Antibody Replacements at the Surface of a Bacterial Elongation Factor Domain

A positively charged arginine stands out in the site studied here, with loop residues and hydrophobic side chains around it. The target is a bacterial translation elongation factor EF-Tu/EF1A C-terminal domain-containing protein, and the binder is an antibody Fv with a heavy and a light chain. All structures and outcomes are computed, not measured: each change is judged by how favorably a structure prediction model rates the interface.

Target sequence: MFSFTDNLDIVDNKPIVVLAKIAMAPTDKGGRIGPFTKGLRPNHNFGSEEDRIFYIGQIEVPESEWVYPGETRELSITFLNARGLAEMLTPGRTWRIQEGPKLIGTGTVIAIE

Starting design: VH: QVQLQESGPGLVAPSQSLSITCTVSGFSLTTFDVNWVRQPPGKGLEWLGMIDYLGNTAYNSALKSRLSISKDNSKSQVFLKMNSLHTDDTARYYCARFEFLKGFYWGQGTTLTVSS VL: DIVLTQSPASLSASVGETVTITCRASGNIYNLLAWYQQKQGKSPQLLVYYADELADGVPSRFSGSGSGTQYSLKINSLQPEDFGSYYCQHSLLYPTTFGGGTKLEIK

Modelled complex:
């Protein structure tokens, strides 16, 4: 869901596609209860827990595949190109993947497509 | 594969309440948002509201006081409730899956007639 | 709320003609605009998304263009199956809204 906390200062109509290592938090450590497949758009926080900087992005998973809590996968993320995002998407950059205040995983940039 | 099927009462009297159920298959309500749209006969499309994959809702401001959207993830069902019906609420009611960057994938819709 | 103003409201054209339908947004929607075709008695079907990307299976005679607040759907060489209603929609923020529609009729 797009919200007021997401950065909507979009500066380029072309989205940014990133290959990233996505490490999902285990359920017993506060992660999601179940797995996900195509369509998930969590909060992508490139700030801290307290000073959140949210960007809009979909985690790209084929419809026939599922990603489980506790799993680490290399997946593409399609981001809306908002001000400040492209500068932060460098190999090795990490960010928090959240559902509201809940930390459900972390991402680490591998490459920009 | 992806399917949305609306079911509702068909005919309802004025001042009563509407309940429509959207049953989905081929995707998960825990990863996709679902939207409600209506279309009066011979007229355009009017967005009513949505429920996101986390359960947050948003509504058309002109109708907000009469609308409620909820869901049951385990049953793959989304519910639309509208109170205090008028004859002007006669329309075909659709649910639709929102897909990022691509917009809506629509159900077939179900017709509601509000008449004495 | 972002308002979409779609024009014309109705349009008559002959098979083989080229038509253009426009959609103006009350604020920048950053190409988060879709076009739908709706034939009588059917649900809307996606034609164009992200302003200029054709949906799967849509003939190349359809094209979308625009940016910022001004968007267009162009239909080259109209075919009999193209007659019906067309709607634009933005998906920038909730509420997502639709244009008023364009009814395309055979002349």
């Amino acid at each position: 869901m797009f919200s007021f906390t997401d950065n909507l200062d979009i500066v380029d109509n072309k989205p940014i596609v990133v290959l990233a290592k996505i490490a999902m938090a285990p359920t017993d450590k506060g992660g999601r209860i179940g797995p996900f497949t195509k369509g998930l758009r969590p909060n992508h926080n490139f700030g801290s827990e307290e000073d959140r900087i949210f960007y809009i992005g979909q985690i790209e998973v084929p419809e026939s595949e599922w990603v489980y809590p506790g799993e680490t996968r290399e997946l593409s993320i399609t981001f809306l190109n908002a001000r400040g995002l492209a500068e932060m998407l460098t190999p090795g950059r990490t960010w928090r993947i959240q559902e509201g205040p809940k930390l459900i995983g972390t991402g680490t940039v591998i490459a920009i497509e | 594969q992806v399917q949305l099927q609306e079911s509702g009462p068909g005919l309802v009297a004025p001042s009563q309440s509407l309940s429509i159920t959207c049953t989905v298959s081929g995707f998960s309500l825990t990863t996709f948002d679902v939207n409600w749209v209506r279309q009066p006969p011979g007229k355009g499309l009017e967005w009513l509201g949505m429920i996101d994959y986390l359960g947050n809702t948003a509504y058309n401001s002109a109708l907000k006081s009469r609308l409620s959207i909820s869901k049951d993830n385990s049953k793959s069902q989304v519910f639309l409730k509208m109170n205090s019906l008028h004859t002007d609420d006669t329309a075909r009611y659709y649910c639709a899956r929102f897909e990022f960057l691509k917009g809506f994938y629509w159900g077939q819709g179900t017709t509601l007639t509000v008449s004495s | 709320d972002i308002v979409l103003t779609q024009s014309p409201a109705s349009l008559s054209a002959s098979v083989g003609e080229t038509v253009t339908i426009t959609c103006r947004a009350s604020g920048n929607i950053y190409n988060l605009l879709a076009w739908y075709q709706q034939k009588q008695g059917k649900s809307p079907q996606l034609l164009v998304y992200y302003a200029d990307e054709l949906a799967d299976g849509v003939p190349s005679r359809f094209s979308g263009s625009g940016s910022g607040t001004q968007y267009s759907l162009k239909i080259n060489s109209l075919q009999p199956e193209d007659f019906g209603s067309y709607y634009c929609q933005h998906s920038l923020l909730y509420p997502t809204t639709f244009g008023g529609g364009t009814k395309l009729e055979i002349k």

Residues are numbered sequentially along each chain. The arginine is target Arg41. In the starting model, heavy Asp33 forms a salt bridge with it, and heavy Tyr53 and Phe100 pack against it. Heavy Thr31 and Phe32 lie along target residues 36 to 40, while light Tyr30, Asn31 and Tyr50 meet the loop from Ile10 to Pro15. Each mutant below is compared with the working design, the best one found so far.

1. What happens when D33N and L101F are made together in the heavy chain? Asp33 holds the salt bridge with target Arg41, and Leu101 only grazes Pro15, Thr78 and Leu80. The mutant underperforms in silico by a wide margin, so the working design is unchanged. The model settles on no reliable placement, so new contacts cannot be read. One likely factor is that asparagine is neutral and cannot replace the salt bridge, though the two replacements are not separated.

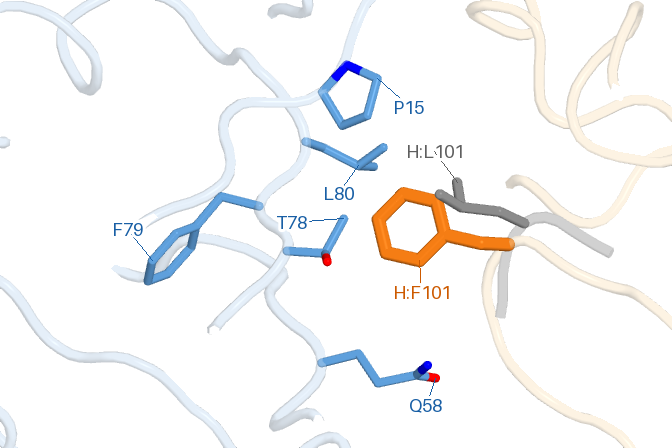
Heavy L101F near target Pro15, Thr78 and Leu80, with the old side chain in gray, the new one in orange and the target's residues in blue. These views use one predicted model apiece and draw its polar contacts as dashes; the text counts only contacts that most of the models share.

2. How does the heavy chain fare with N56Y and F100L? Asn56 has no lasting contact with the target, whereas Phe100 packs on Phe2, Arg41, Ile56, Gln58, Thr78 and Leu80. Predicted binding is weaker, and the working design stands. Again the modelled placement is too uncertain to interpret. Leucine is smaller than phenylalanine and lacks its ring, which may leave this broad contact poorly filled.

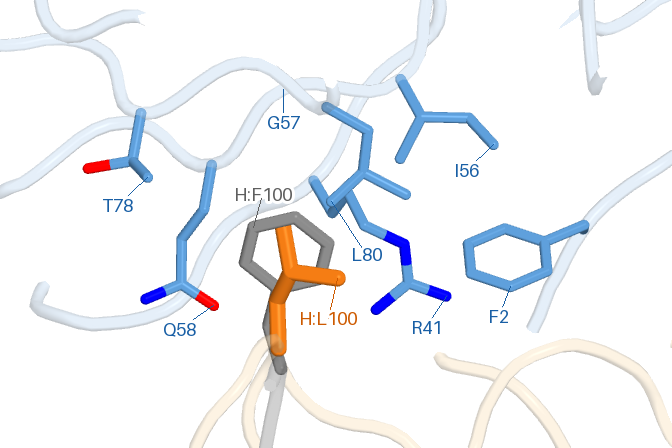
Heavy F100L among target residues including Arg41, Ile56, Gln58 and Leu80.

3. What do heavy T31S and light T96S do? Heavy Thr31 packs on target Phe36 and Leu40; light Thr96 has no steady contact. This mutant outperforms its parent in silico, and both replacements are carried forward. The side chain of heavy Ser31 now hydrogen-bonds to the backbone of Thr37, while light Ser96 still touches nothing steadily. Elsewhere, heavy Ser28 packs on Trp66, and heavy Arg97 pairs with Glu63 despite sitting near the like-charged Lys38. The added polar contacts may outweigh the lost packing.

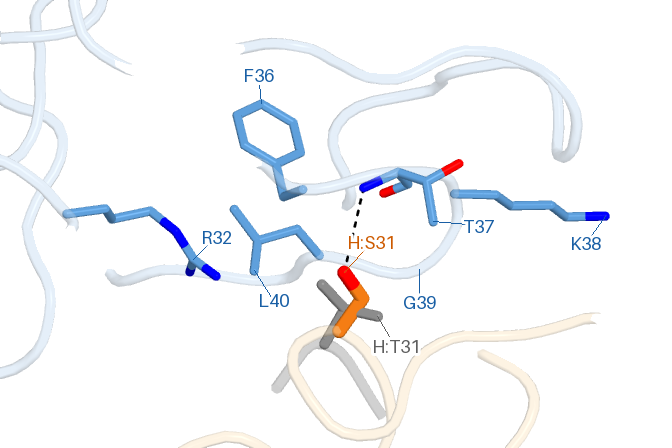
Heavy T31S beside target Phe36, Thr37 and Leu40.

4. Can heavy S31P and light L32I improve on this? Heavy Ser31 makes the hydrogen bond to the backbone of Thr37, and light Leu32 packs on target Phe2. Predicted binding is much weaker, and neither replacement is kept. Light Ile32 still packs on Phe2, but heavy Pro31 only skims Lys38, Gly39 and Leu40. Proline probably costs the hydrogen bond without supplying firm packing in return.

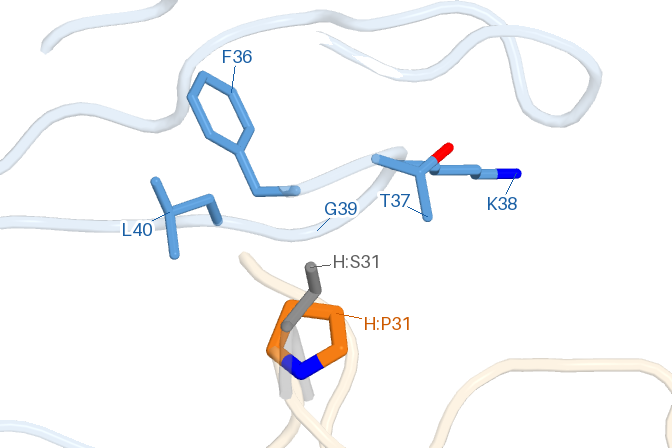
Heavy S31P beside target Thr37, Lys38, Gly39 and Leu40.

5. What follows from Y50L and L93D in the light chain? The side chain of Tyr50 hydrogen-bonds to the backbone of target Asn13 and packs on Asn13 and Pro15; Leu93 packs on Leu8. The mutant underperforms in silico, leaving the working design in place. Leu50 finds no steady partner, and Asp93 merely brushes Met1 and Phe2. A leucine side chain cannot form hydrogen bonds, a plausible part of the loss.

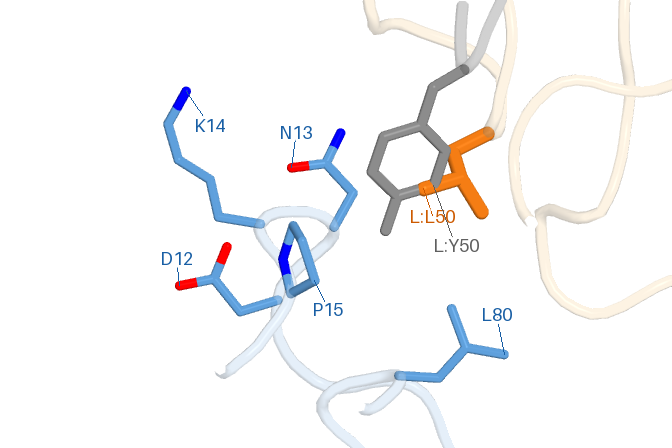
Light Y50L near target Asn13, Pro15 and Leu80.

6. And L32F with S91L, also in the light chain? Leu32 packs on target Phe2, and Ser91 lightly touches Met1 and Phe2. The pair ranks far below the working design, which is retained. Yet Phe32 packs on both Phe2 and Leu80, Leu91 packs on Met1, and heavy Tyr53 gains a hydrogen bond to the backbone of Arg41. Two contacts disappear, heavy Ser28 with Trp66 and light Asn31 with Asn13, but the contacts do not account for so large a drop.

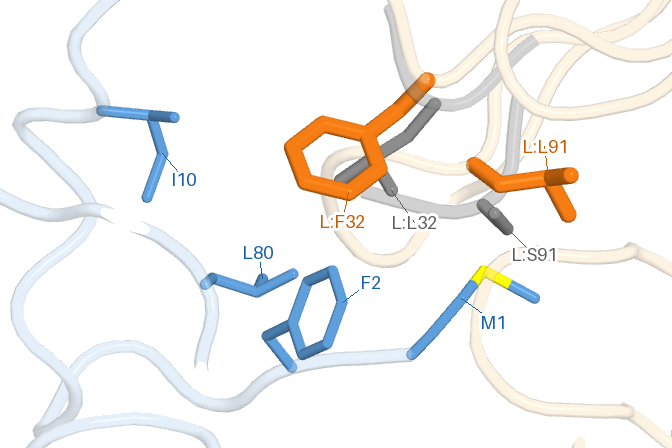
Light L32F and S91L near target Met1, Phe2, Ile10 and Leu80.

7. What if three tyrosines change at once, through heavy Y53I and light Y30I and Y50T? Heavy Tyr53 packs on target Leu40 and Glu99, light Tyr30 on Ile10, and light Tyr50 holds Asn13 and Pro15 as before. Predicted binding is weaker, and the working design remains. The binder shifts on the target. Heavy Ile53 packs on Gly39 and Leu40, light Ile30 on Leu8 and Ile10, and light Thr50 bonds to Asn13 through its own backbone. Heavy Phe32 loses Gly39 and heavy Leu54 loses Glu99. Removing three aromatic rings probably sacrifices useful contact surface.

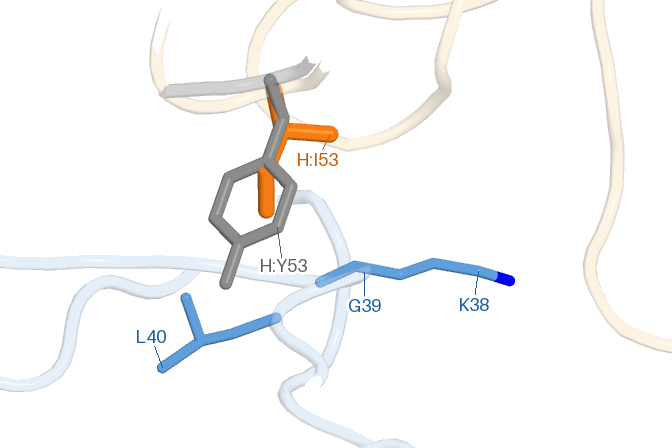
Heavy Y53I near target Lys38, Gly39 and Leu40, with the old binder laid onto the new pose.

8. How do heavy T30I and S31I combine with light S91R? Heavy Thr30 bonds to target Arg32 through its backbone, heavy Ser31 bonds to the backbone of Thr37, and light Ser91 lightly touches Met1 and Phe2. Predicted binding is stronger, and all three replacements join the working design. Heavy Ile31 packs on Phe36, Thr37, Gly39 and Leu40, while heavy Ile30 and light Arg91 touch the target only lightly. The gain comes even though heavy Arg97 loses its salt bridge with Glu63 and heavy Ser28 its packing on Trp66. Hydrophobic Ile31 plausibly suits Phe36 and Leu40, but the trio is not separated.

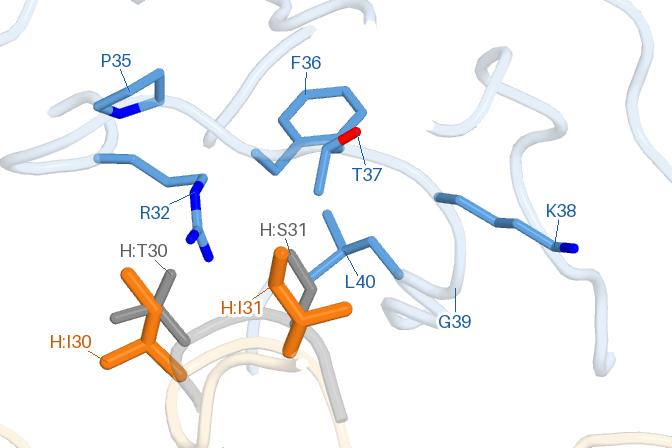
Heavy T30I and S31I near target Arg32, Phe36, Thr37 and Leu40.

9. What becomes of the heavy chain with I31S, D52N and L101I? Ile31 has the packing just described, Asp52 has no steady target contact, and Leu101 grazes Pro15, Thr78 and Leu80. The mutant falls far behind in silico, so nothing changes in the working design. No dependable placement emerges to show new contacts. Serine offers much less hydrophobic surface than isoleucine, which may contribute.

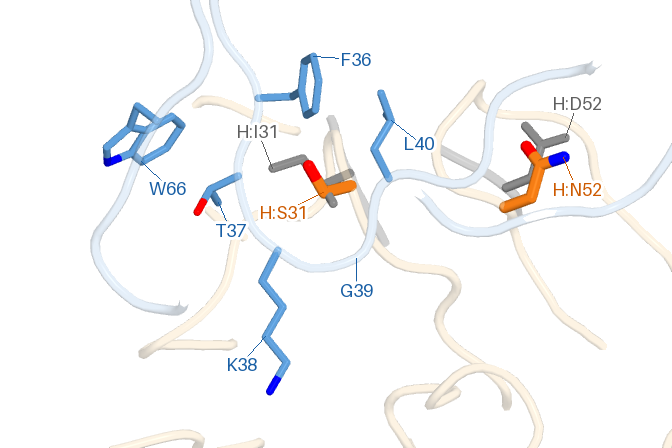
Heavy I31S and D52N near target Phe36, Thr37, Leu40 and Trp66.

10. Does heavy I30T, paired with light L32F, alter the ranking? Heavy Ile30 lightly touches target Arg32 and Leu40, and light Leu32 packs on Leu80. The mutant outperforms the working design in silico and takes its place. Heavy Thr30 keeps the same light touches, while light Phe32 packs on Ile10 as well as Leu80. The larger ring may help by covering more hydrophobic surface, although the same light replacement ranked poorly alongside S91L.

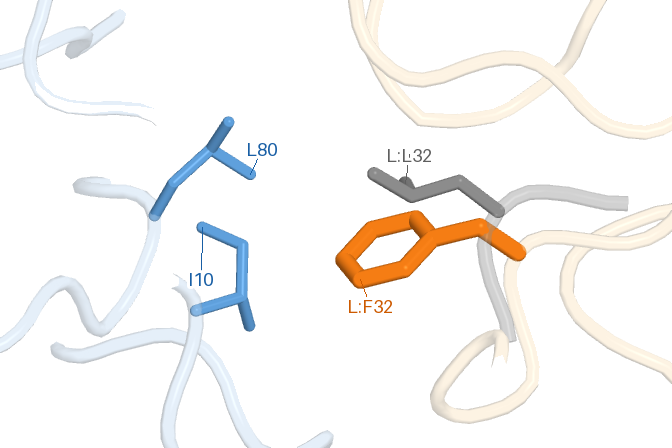
Light L32F near target Ile10 and Leu80.

11. What do I31T and L54D do to the heavy chain? Ile31 packs on target Phe36, Thr37, Gly39 and Leu40, and Leu54 on Glu99. Predicted binding is far weaker, and the working design is kept. The model gives no trustworthy placement. Both replacements exchange a hydrophobic side chain for a more polar one, a likely but unseparated handicap.

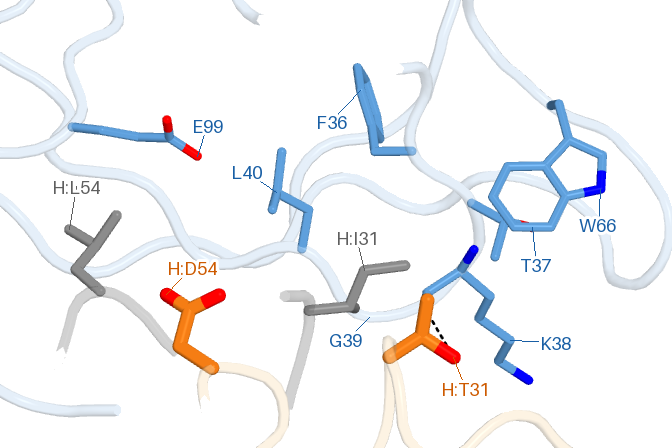
Heavy I31T and L54D near target Phe36, Leu40, Trp66 and Glu99.

12. Would heavy L54K and light L93Q fare differently? Heavy Leu54 packs on target Glu99, and light Leu93 on Ile56. The mutant underperforms in silico by a large margin, and the working design carries on. Heavy Lys54 still packs on Glu99, light Gln93 moves to Leu8, and heavy Thr30 gains a backbone hydrogen bond to Arg32. Opposite charge at Glu99 is evidently not enough here; beyond that, the contacts leave the size of the drop unexplained.

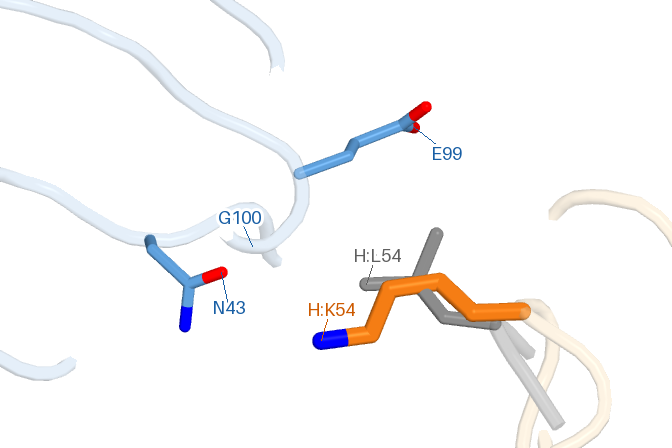
Heavy L54K near target Asn43, Glu99 and Gly100.

13. What is the effect of heavy F32Y with light F32L? Heavy Phe32 packs on target Gly39, and light Phe32 on Ile10 and Leu80. Predicted binding is stronger, and both replacements enter the working design. Heavy Tyr32 keeps Gly39 and adds a side-chain hydrogen bond to the backbone of Lys38; light Leu32 touches Ile10 and Leu80 only lightly. Tyrosine's hydroxyl, added to a retained ring, is the likelier source of the gain.

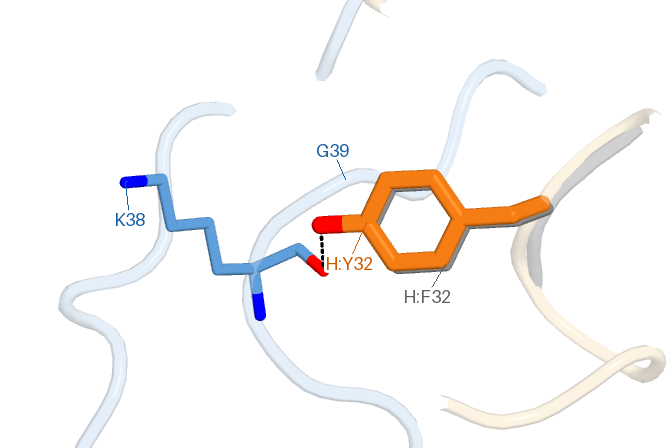
Heavy F32Y near target Lys38 and Gly39.

14. How do heavy I31V and Y53N behave with light Y50G? Heavy Ile31 packs on target Phe36, Gly39 and Leu40. Heavy Tyr53 packs on Leu40, Arg41, Pro42 and Glu99 and hydrogen-bonds to Glu99, while light Tyr50 bonds to the backbone of Asn13 and packs on Pro15. The mutant ranks far lower, and the working design holds. Val31 loses Phe36, Asn53 merely brushes Leu40 and Arg41, and Gly50 has no steady contact. Light Tyr30, Leu92 and Leu93 also lose contacts. All three new side chains are smaller, which probably shrinks the interface.

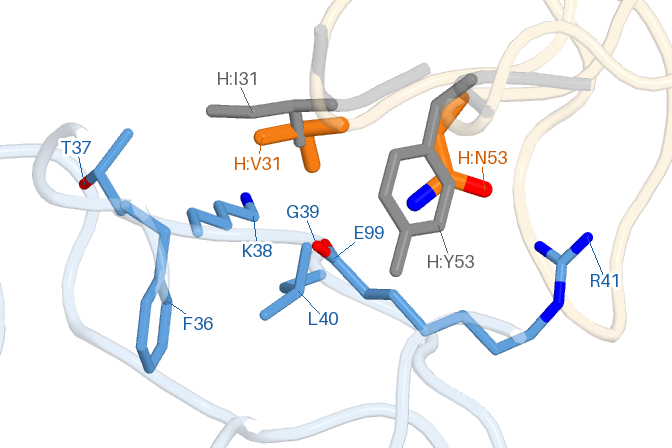
Heavy I31V and Y53N near target Phe36, Leu40, Arg41 and Glu99.

15. What happens with heavy L54A and light L93T? Heavy Leu54 packs on target Glu99, and light Leu93 on Arg41 and Ile56. Predicted binding is much weaker, so the working design is not replaced. The binder shifts; Ala54 has no steady contact and Thr93 only skims Leu8. Heavy Tyr53 loses its hydrogen bond to Glu99, and light Tyr30 its packing on Val11. Less hydrophobic bulk at both positions is a reasonable explanation.

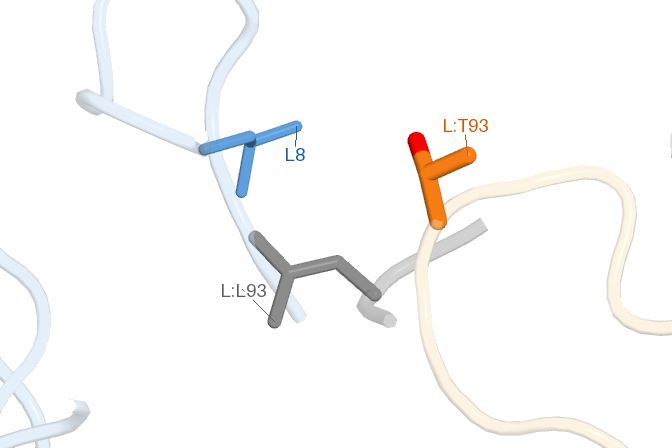
Light L93T near target Leu8, with the old binder laid onto the new pose.

16. Finally, how do F100Y and L101H act in the heavy chain? Phe100 packs on target Arg41, Ile56, Gln58, Thr78 and Leu80, while Leu101 grazes Pro15, Thr78 and Leu80. The mutant underperforms in silico by a wide margin. Its placement is too uncertain for contacts to be read. Both replacements add polarity near Ile56 and Leu80, which may be unfavorable.

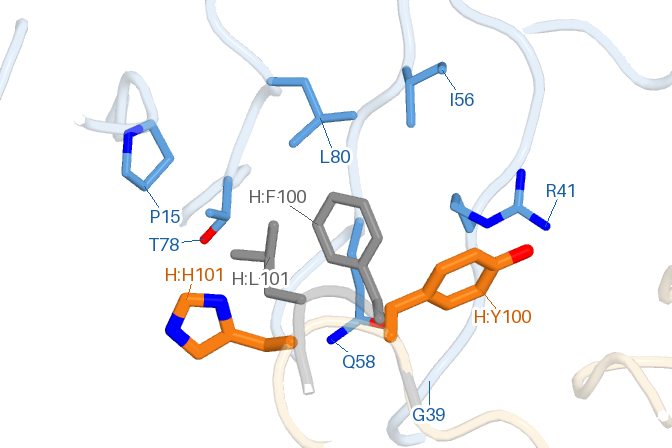
Heavy F100Y and L101H near target Arg41, Ile56, Gln58 and Leu80, with the variant laid onto the earlier design's pose.

The overall best is therefore the working design from mutant 13, predicted to be far better than the start. It differs by heavy Ile31 and Tyr32 and light Arg91 and Ser96.

Final design: VH: QVQLQESGPGLVAPSQSLSITCTVSGFSLTIYDVNWVRQPPGKGLEWLGMIDYLGNTAYNSALKSRLSISKDNSKSQVFLKMNSLHTDDTARYYCARFEFLKGFYWGQGTTLTVSS VL: DIVLTQSPASLSASVGETVTITCRASGNIYNLLAWYQQKQGKSPQLLVYYADELADGVPSRFSGSGSGTQYSLKINSLQPEDFGSYYCQHRLLYPSTFGGGTKLEIK

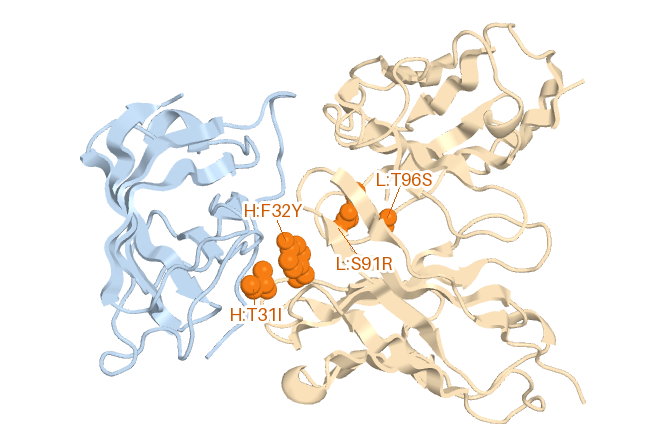
The whole final complex, with the target in pale blue, the binder in pale orange and the side chains that differ from the start as orange spheres.

What does this target want from a binder? The predictions favor a hydrophobic side chain at heavy 31, with isoleucine ahead of every mutant carrying serine, threonine or valine in its place, and an aromatic residue with a hydroxyl at heavy 32. They favor keeping heavy Asp33 opposite Arg41, Tyr53 beside Arg41 and Glu99, Leu54 against Glu99, and Phe100 over Ile56 and Leu80. In the light chain, they favor Tyr50 at Asn13 and Pro15, and a hydrophobic Leu93. Changes to avoid are loss of charge at heavy 33, small or polar side chains at heavy 54 and light 93, and any of the substitutes tried at heavy 100 and 101. Light 32 is unsettled, since phenylalanine and leucine each appear in improved mutants, and light Arg91 and Ser96 have no firm contacts to explain a benefit. Every mutant combines replacements, so these remain leads for single-change tests.